Q: A lysine on the target sits between two aspartates of an antibody light chain, salt-bridged to both. The target is the tRNA-binding domain of Arabidopsis thaliana cytoplasmic methionine–tRNA ligase: TMARLDIRVGKIVKAEKHPKADALYVEEIDVGGGEIRTVVSGLVKYIPLEEMQNRMVCVLCNLKPAKMRDIVSQAMVLAASSSDGSKVELVEPPKTANIGERVT

The starting antibody Fv is: VH: QVQLVQSGAEVKKPGASVKVSCKASGYDFLLYNMHWVRQAPGQGLEWMGYIDLIFGTVKYNEKFKGKATMTSDTSASTAYMELSSLRSDDTAVYYCARSPQYVRSFDYWGQGTTVTVSS VL: DIVMTQSPSTLSASVGDRVTITCKASQSISDFLAWYQQKPGKAPKLLISDGDYLESGVPSRFSGSGSGTEFTLTISSLQPDDFATYFCQQTKIFPYTFGQGTKLEIK

Co-folded model of the target and the binder:
């Protein structure tokens, strides 16, 4: 089991729709130190593609990689749902935070 | 191979409680939310809520708030649902089911746990 | 709560038939709809997510369509293994709700 969560500030440097899944994006996310991770997220129905580009996000970095419809996802981008579930928005780090900083 | 194995059938008296377990294997337990769904005899399916297994937070269907308590033990890859103050109309089959963090459909289900409440 | 209404409640058909089951939402759910098959004594099995995405391992004779408030599940050539009850589920707004089910009886 995971003893502690490793959540970092990251930046989505490229997002596109998953070729094999209508509800999924595939993102390349800079998580600091030049490390780019491929992340698959189920956000297509909630966030337009253009709003995904160049977004500062919170990234959970210490999950085991998982194959999501034939693409390996190396982390999880964090999002929050509205109380009724109808809206989902990316969790944003403070505007002054730097890419790669640990969220404590 | 993904599996969700639930605890066995329970027969209870009104007023008692029951705790149903759902043990997961074959996948990363934390990557999926765990949902609970009930099915009363001869009836349809009713979503009860889910637990976010990373943060331990729970979203209940308001109908079951106060009746159901959802918890987890991540070291054992096991989710639990406890039903309190049982009544005869709590008689049902209770299923656990997982959903991907990115998608809201339930791709794997436990085999179900029959809870019978009779006086 | 969003009410999901399925029709018909019971459907009798022969092997080889094309059958269609309809699910209507009381308000728009975009494409936040899943279809499940449930056989007696067993857990539901996911067939289709997102209104029309066929899940891995599900035979290609199953298909889904629709968006907004009306959705259909179609079985293009009914097989004996398809005897079951089918449920739709909306996943847009909490609480998630299921249709009442359609029992498909095979002659």
């Amino acid at each position: 089991t995971m003893a502690r969560l490793d959540i970092r500030v990251g930046k989505i440097v490229k997002a596109e729709k998953h070729p094999k899944a209508d509800a999924l994006y595939v993102e390349e996310i800079d998580v600091g130190g030049g490390e780019i991770r491929t992340v698959v997220s189920g956000l297509v129905k909630y966030i337009p593609l253009e709003e995904m580009q160049n977004r500062m996000v919170c990234v959970l970095c210490n999950l085991k990689p998982a194959k999501m419809r034939d693409i390996v996802s190396q982390a999880m981008v964090l999002a929050a749902s509205s109380s009724d579930g109808s809206k989902v928005e990316l969790v944003e780090p403070p505007k002054t935070a730097n890419i790669g900083e640990r969220v404590t | 191979q993904v599996q969700l194995v639930q605890s066995g059938a329970e027969v209870k008296k009104p007023g008692a409680s029951v705790k149903v377990s759902c043990k997961a294997s074959g996948y990363d337990f934390l990557l999926y939310n765990m949902h609970w769904v009930r099915q009363a005899p001869g009836q349809g399916l009713e979503w009860m809520g889910y637990i976010d297994l990373i943060f331990g937070t729970v979203k209940y269907n308001e109908k079951f708030k106060g009746k159901a308590t959802m918890t987890s033990d991540t070291s054992a890859s096991t989710a639990y649902m406890e039903l309190s103050s049982l009544r005869s109309d709590d008689t049902a089959v209770y299923y656990c089911a997982r959903s991907p963090q990115y998608v809201r459909s339930f791709d794997y289900w436990g085999q179900g746990t029959t809870v019978t409440v009779s006086s | 709560d969003i009410v999901m209404t399925q029709s018909p409640s019971t459907l009798s058909a022969s092997v080889g038939d094309r059958v269609t089951i309809t699910c209507k939402a009381s308000q728009s759910i975009s494409d936040f709809l899943a279809w499940y098959q449930q056989k007696p004594g067993k857990a539901p099995k996911l067939l289709i997510s997102d209104g029309d995405y066929l899940e891995s391992g599900v035979p290609s004779r199953f298909s889904g369509s629709g968006s907004g408030t009306e959705f259909t599940l179609t079985i293009s050539s009914l097989q004996p293994d398809d005897f079951a009850t089918y449920f739709c589920q909306q996943t847009k707004i909490f609480p998630y709700t299921f249709g009442q089910g359609t029992k498909l009886e095979i002659k």

How should I read its mutants?

A: Every structure and every effect on binding here is computed, not measured. Antibody residues carry H: or L: and are numbered sequentially along each chain; target residues, like that lysine, K45, have no prefix. Each mutant is made from and compared with the reference, the best design so far.

Q: What does L:I93L do? The isoleucine grazes D84 and S86.

A: Predicted affinity is about unchanged, so the reference stays. The leucine rests against S86, apparently adding little.

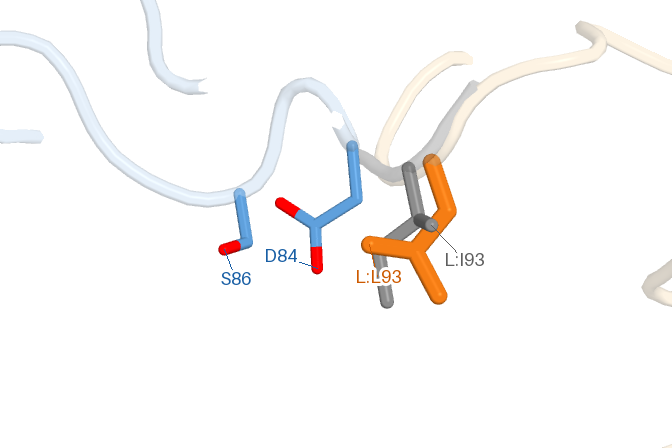
L:I93L near D84 and S86, with the old side chain gray, the new one orange and target residues blue. Each close-up shows one of several predicted models, with close polar atoms joined by dashes; some don't hold up in repeat predictions, and the text doesn't count them.

Q: And H:L31G+L:D31R+L:D50E+L:F94L? H:L31 touches L63, both aspartates pair with K45, and L:F94 lies against D84 and G85.

A: It scores far below the reference. No reliable binding arrangement emerges. Putting arginine beside K45 may be repulsive, but no single mutation can be blamed.

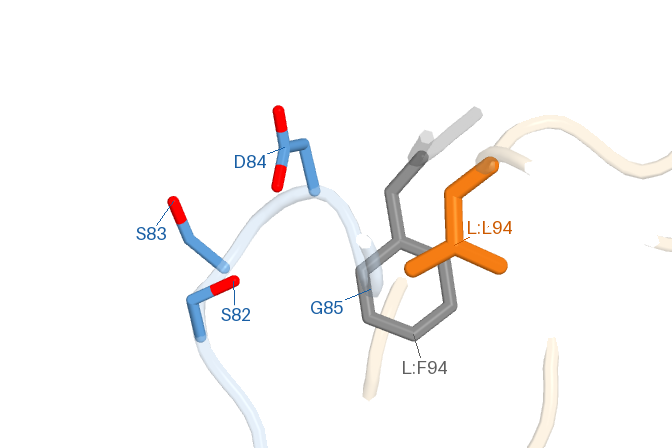
L:F94L beside S83, D84 and G85.

Q: What about H:Q101H+L:S30R? The glutamine touches M76; the serine has no lasting contact.

A: Predicted affinity increases, and this becomes the reference. Histidine keeps the M76 contact, arginine brushes K45, and H:Y102 gains V88. Either mutation could be responsible.

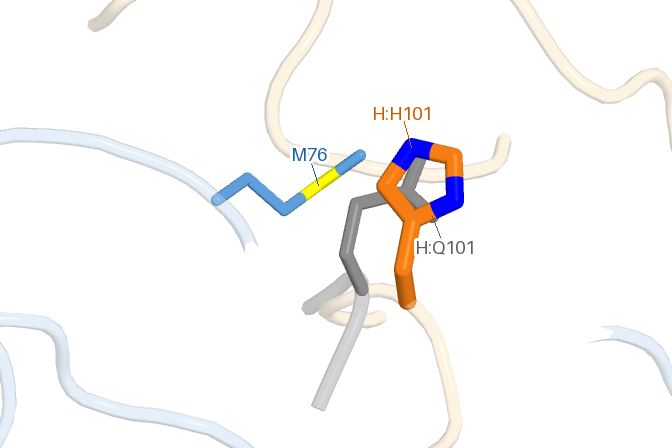
H:Q101H beside M76.

Q: H:P100 only skims M68. What happens with H:P100F?

A: This is expected to be a stronger binder and is carried forward. The ring meets L24, S41, G42 and M68, probably filling space that proline leaves open.

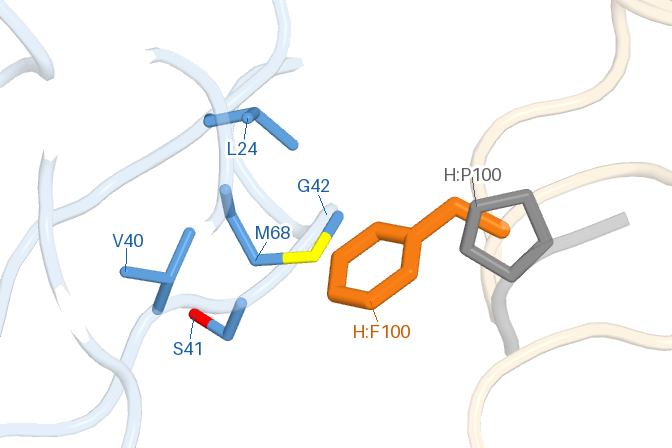
H:P100F among L24, V40, S41, G42 and M68.

Q: H:R104 hydrogen-bonds to Y46 and the G85 backbone. How does H:R104I fare?

A: It scores about level and is not kept. Isoleucine holds no steady contact, but H:V103 gains A23 and L:I93 gains D84, perhaps compensating.

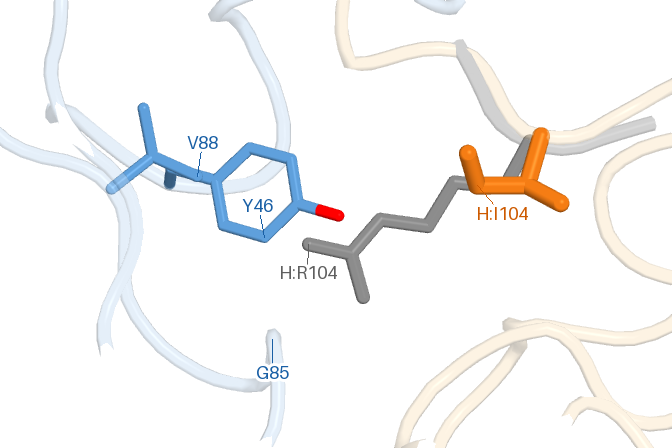
H:R104I near Y46, G85 and V88.

Q: And H:F100W, where phenylalanine meets L24, S41, G42 and M68?

A: Predicted affinity hardly moves, so phenylalanine stays. Tryptophan retains only M68; the contacts don't explain why that is tolerated.

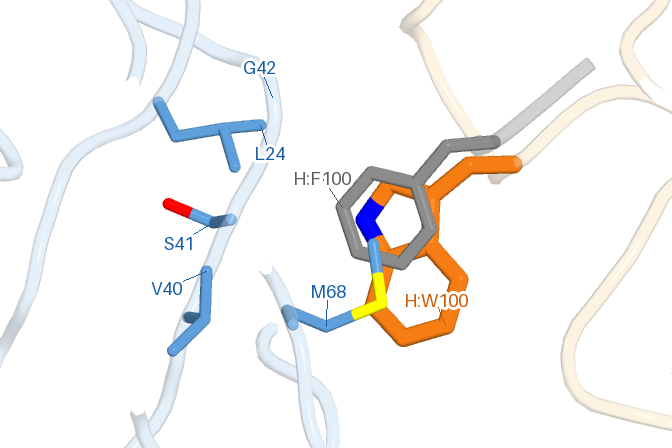
H:F100W among L24, S41, G42 and M68.

Q: What of H:L31F+H:R104L? The leucine grazes L63 and A66; the arginine holds Y46 and G85.

A: It scores level with the reference, which stands. H:F31 spreads over L63, A66, M68, S73 and M76, while H:L104 scarcely reaches Y46. Gain and loss might cancel, though H:R104I alone shows no clear cost.

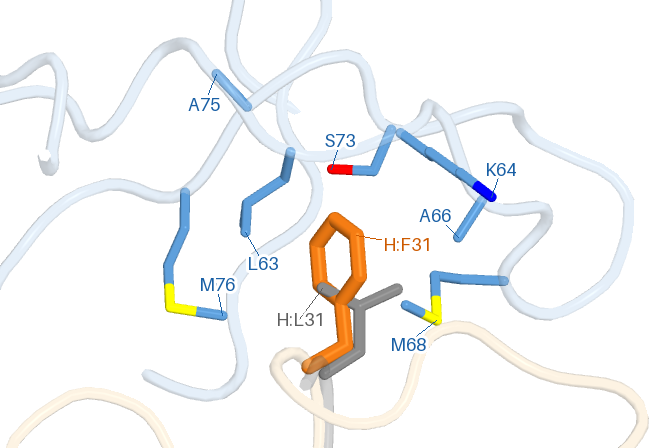
H:L31F near L63, A66, M68, S73 and M76.

Q: How about H:L30Y+H:Y102H+L:Y53S+L:E55D? H:L30 touches L63, and H:Y102 contacts L43, Y46, M76, A79 and V88. L:Y53 lies against D22, and L:E55 brushes R69.

A: Predicted affinity holds steady, and nothing is kept. H:Y30 still touches L63, L:S53 hydrogen-bonds to D22, and L:D55 salt-bridges R69. H:H102 loses M76 and A79. The separate effects are unresolved.

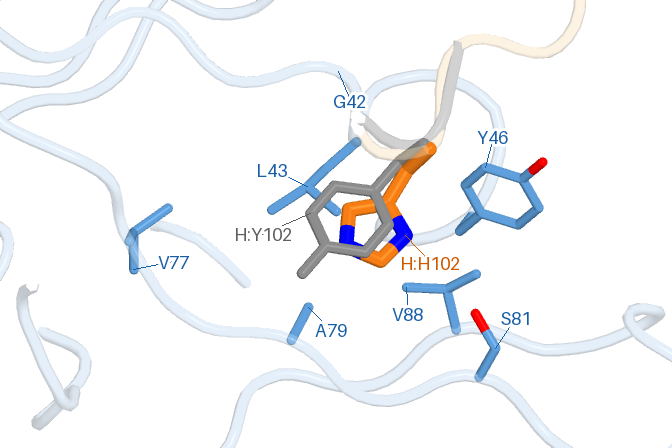
H:Y102H near L43, Y46, A79 and V88.

Q: And H:F55I+H:H101T? The phenylalanine covers L5 and L78; the histidine touches M76.

A: This is expected to be a weaker binder. Threonine keeps M76, but isoleucine loses both leucines, making lost hydrophobic packing the likelier cause.

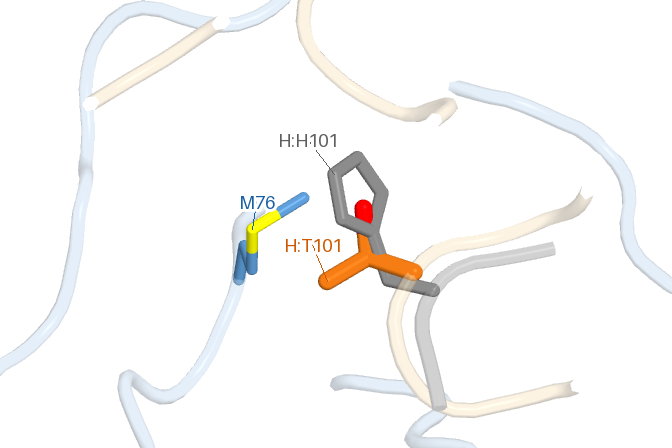
H:H101T beside M76.

Q: What comes of H:L31Q+H:F100L+H:Y102G+L:K92R? Both aromatics have the broad contacts described, H:L31 grazes L63 and A66, and L:K92 skims D84, G85 and S86.

A: It scores about the same, leaving the reference in place. H:Q31 meets A66, H:L100 keeps only M68, H:G102 brushes G42 and Y46, and L:R92 stays peripheral. A new hydrogen bond from L:Y53 to R69 may offset some lost packing.

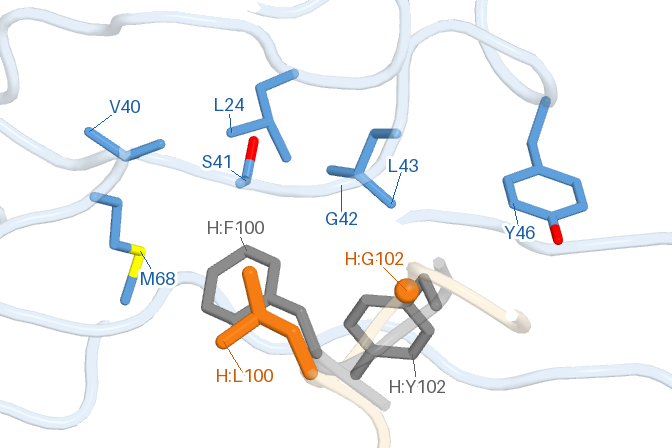
H:Y102G+H:F100L near L24, G42, L43, Y46 and M68.

Q: And H:L30V+H:I54Y+H:H101G+L:F94L? H:L30 touches L63; H:I54 meets L5, L60 and M76; H:H101 shares M76; L:F94 holds D84 and G85.

A: Predicted affinity decreases sharply, and the antibody cannot be placed with confidence. L:F94L also occurs in the earlier mutant with this problem, which makes it suspect without isolating it.

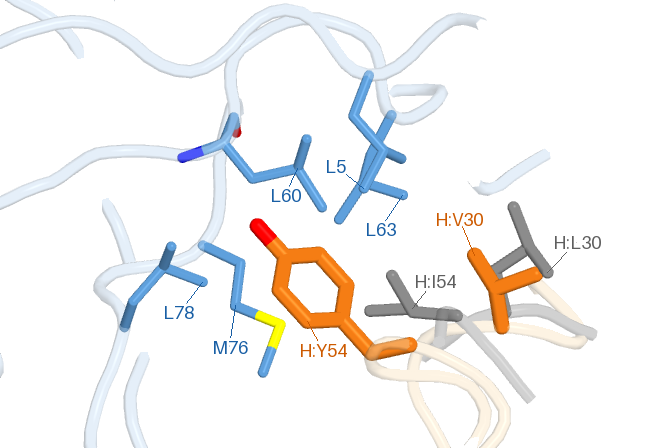
H:I54Y+H:L30V, laid onto the reference pose, near L5, L60, L63, M76 and L78.

Q: What about H:F55Y+L:D50W? The phenylalanine covers L5 and L78, and the aspartate pairs with K45.

A: It scores below the reference. Tyrosine trades that packing for a hydrogen bond to the A79 backbone. Tryptophan lies against A23 and K45 but cannot form a salt bridge. Either loss could matter.

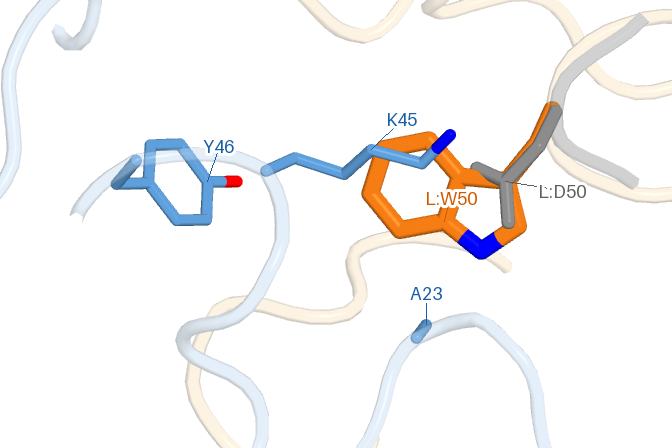
L:D50W near A23, K45 and Y46.

Q: L:K92 lightly contacts D84, G85 and S86. What does L:K92E do?

A: Predicted affinity decreases. Glutamate's contacts are just as light, so repulsion from D84 is plausible, since charges act at a distance. Elsewhere, H:F55 loses L5 and L:R30 loses a hydrogen bond to K45.

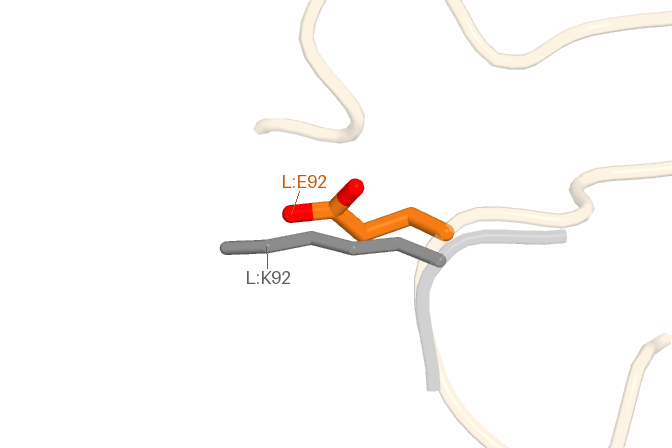
L:K92E, with no target residue close enough to draw.

Q: And H:D28E+L:Y96F? The aspartate grazes K64; the tyrosine has no steady target contact.

A: This scores above the reference and replaces it. Glutamate only brushes L63, K64 and A66, and phenylalanine stays off the target, so the contacts leave the gain unexplained.

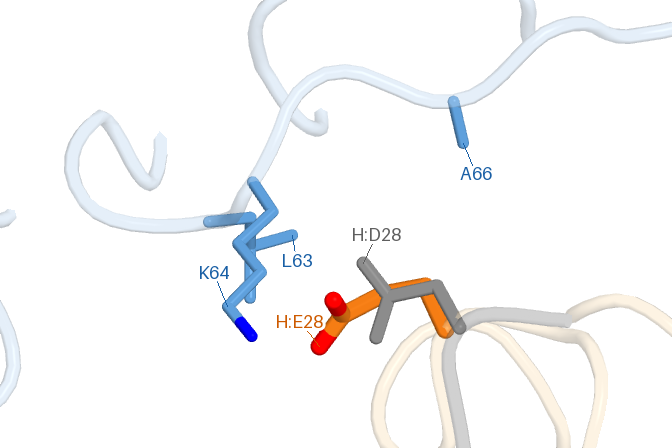
H:D28E near L63, K64 and A66.

Q: How does H:R104S+L:R30S fare? H:R104 hydrogen-bonds to Y46 and G85, and L:R30 to the K45 backbone.

A: A weaker binder is expected. Neither serine keeps those bonds. Since isoleucine and leucine are tolerated at H:104, losing L:R30 may matter more, or serine may be too small at H:104.

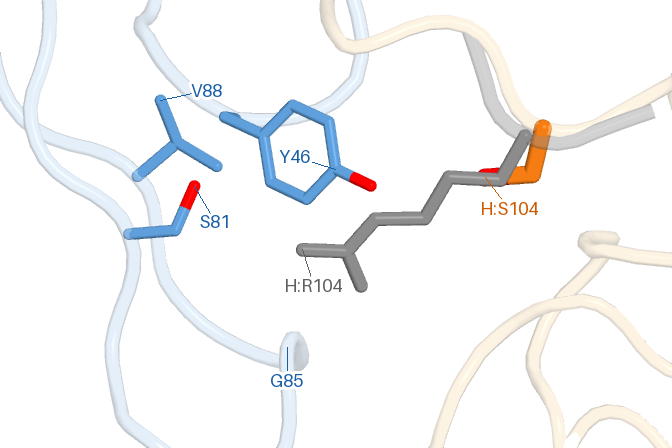
H:R104S near Y46, S81, G85 and V88.

Q: What of H:L31M+H:Y102G+L:Y53E+L:K92R? H:L31 touches L63; H:Y102 contacts L43, Y46, A79 and V88; L:Y53 meets K20, D22 and R69; L:K92 skims the D84 loop.

A: Predicted affinity increases, giving a new reference. Methionine spans L63, A66 and M76. Glutamate salt-bridges R69 and hydrogen-bonds to the D22 backbone, despite their like charges. Glycine gives up tyrosine's packing, and arginine remains peripheral. Those two also occur in an earlier neutral mutant, which points tentatively to methionine or glutamate.

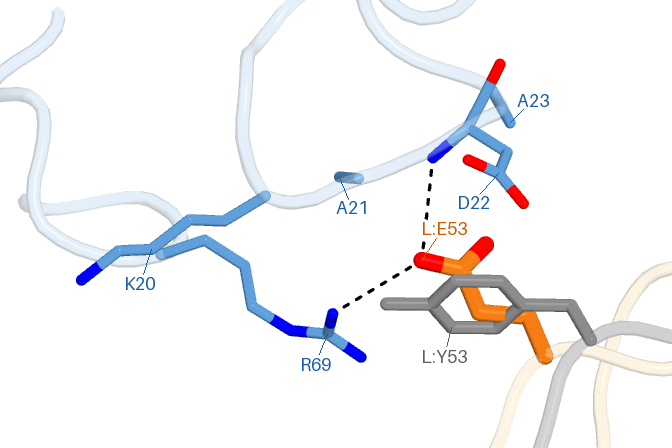
L:Y53E near K20, A21, D22 and R69.

Q: And H:E28D+L:R30D+L:E53Y+L:R92Y? H:E28 now contacts L63 and K64, L:R30 bonds to K45, L:E53 pairs with R69, and L:R92 skims the D84 loop.

A: It scores far below the reference. H:D28 keeps K64 but loses L63, L:D30 lets go of K45, L:Y53 meets K20 and D22 without the salt bridge, and L:Y92 rests on S86. Poorer charge matching probably contributes.

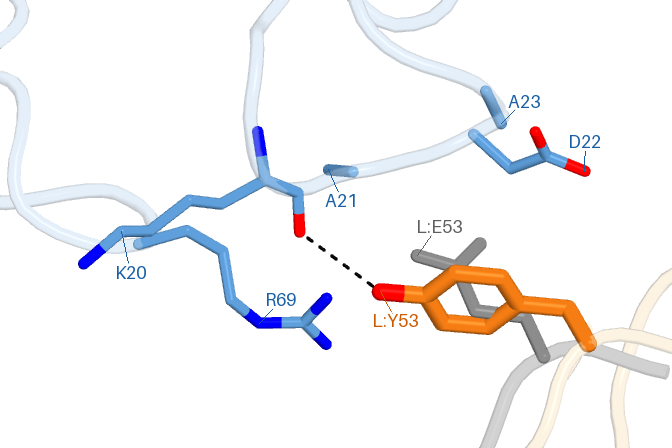
L:E53Y near K20, A21, D22 and R69.

Q: Which design is best overall?

A: The one carrying H:D28E+H:L31M+H:P100F+H:Q101H+H:Y102G+L:S30R+L:Y53E+L:K92R+L:Y96F. It scores far above the start, with a confidently predicted interface: VH: QVQLVQSGAEVKKPGASVKVSCKASGYEFLMYNMHWVRQAPGQGLEWMGYIDLIFGTVKYNEKFKGKATMTSDTSASTAYMELSSLRSDDTAVYYCARSFHGVRSFDYWGQGTTVTVSS VL: DIVMTQSPSTLSASVGDRVTITCKASQSIRDFLAWYQQKPGKAPKLLISDGDELESGVPSRFSGSGSGTEFTLTISSLQPDDFATYFCQQTRIFPFTFGQGTKLEIK

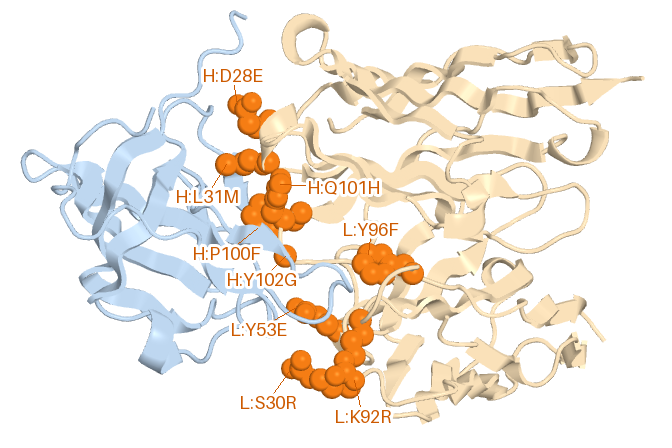
The final complex, with the target pale blue, the antibody pale orange and the side chains that differ from the start as orange spheres.

Q: So what does this target want from a binder?

A: The predictions favor hydrophobic packing from the heavy chain. The clearest case is an aromatic at H:100, where phenylalanine lies against L24, G42 and M68. Around it, H:L30, H:M31, H:I54, H:F55 and H:H101 cover L60, L63, M76 and L78. More contact is not always better, though: the H:Y102 ring can go in some combinations, and H:R104 can give way to isoleucine.

From the light chain, they favor matched charges: L:D31 and L:D50 around K45, L:R30 at its backbone, L:E53 facing R69, and a basic residue at L:92, with L:F94 against the D84 loop. They argue against glutamate at L:92. Less certainly, because the evidence comes from combined mutations, they also disfavor disturbing the K45 partners or replacing H:F55 or L:F94.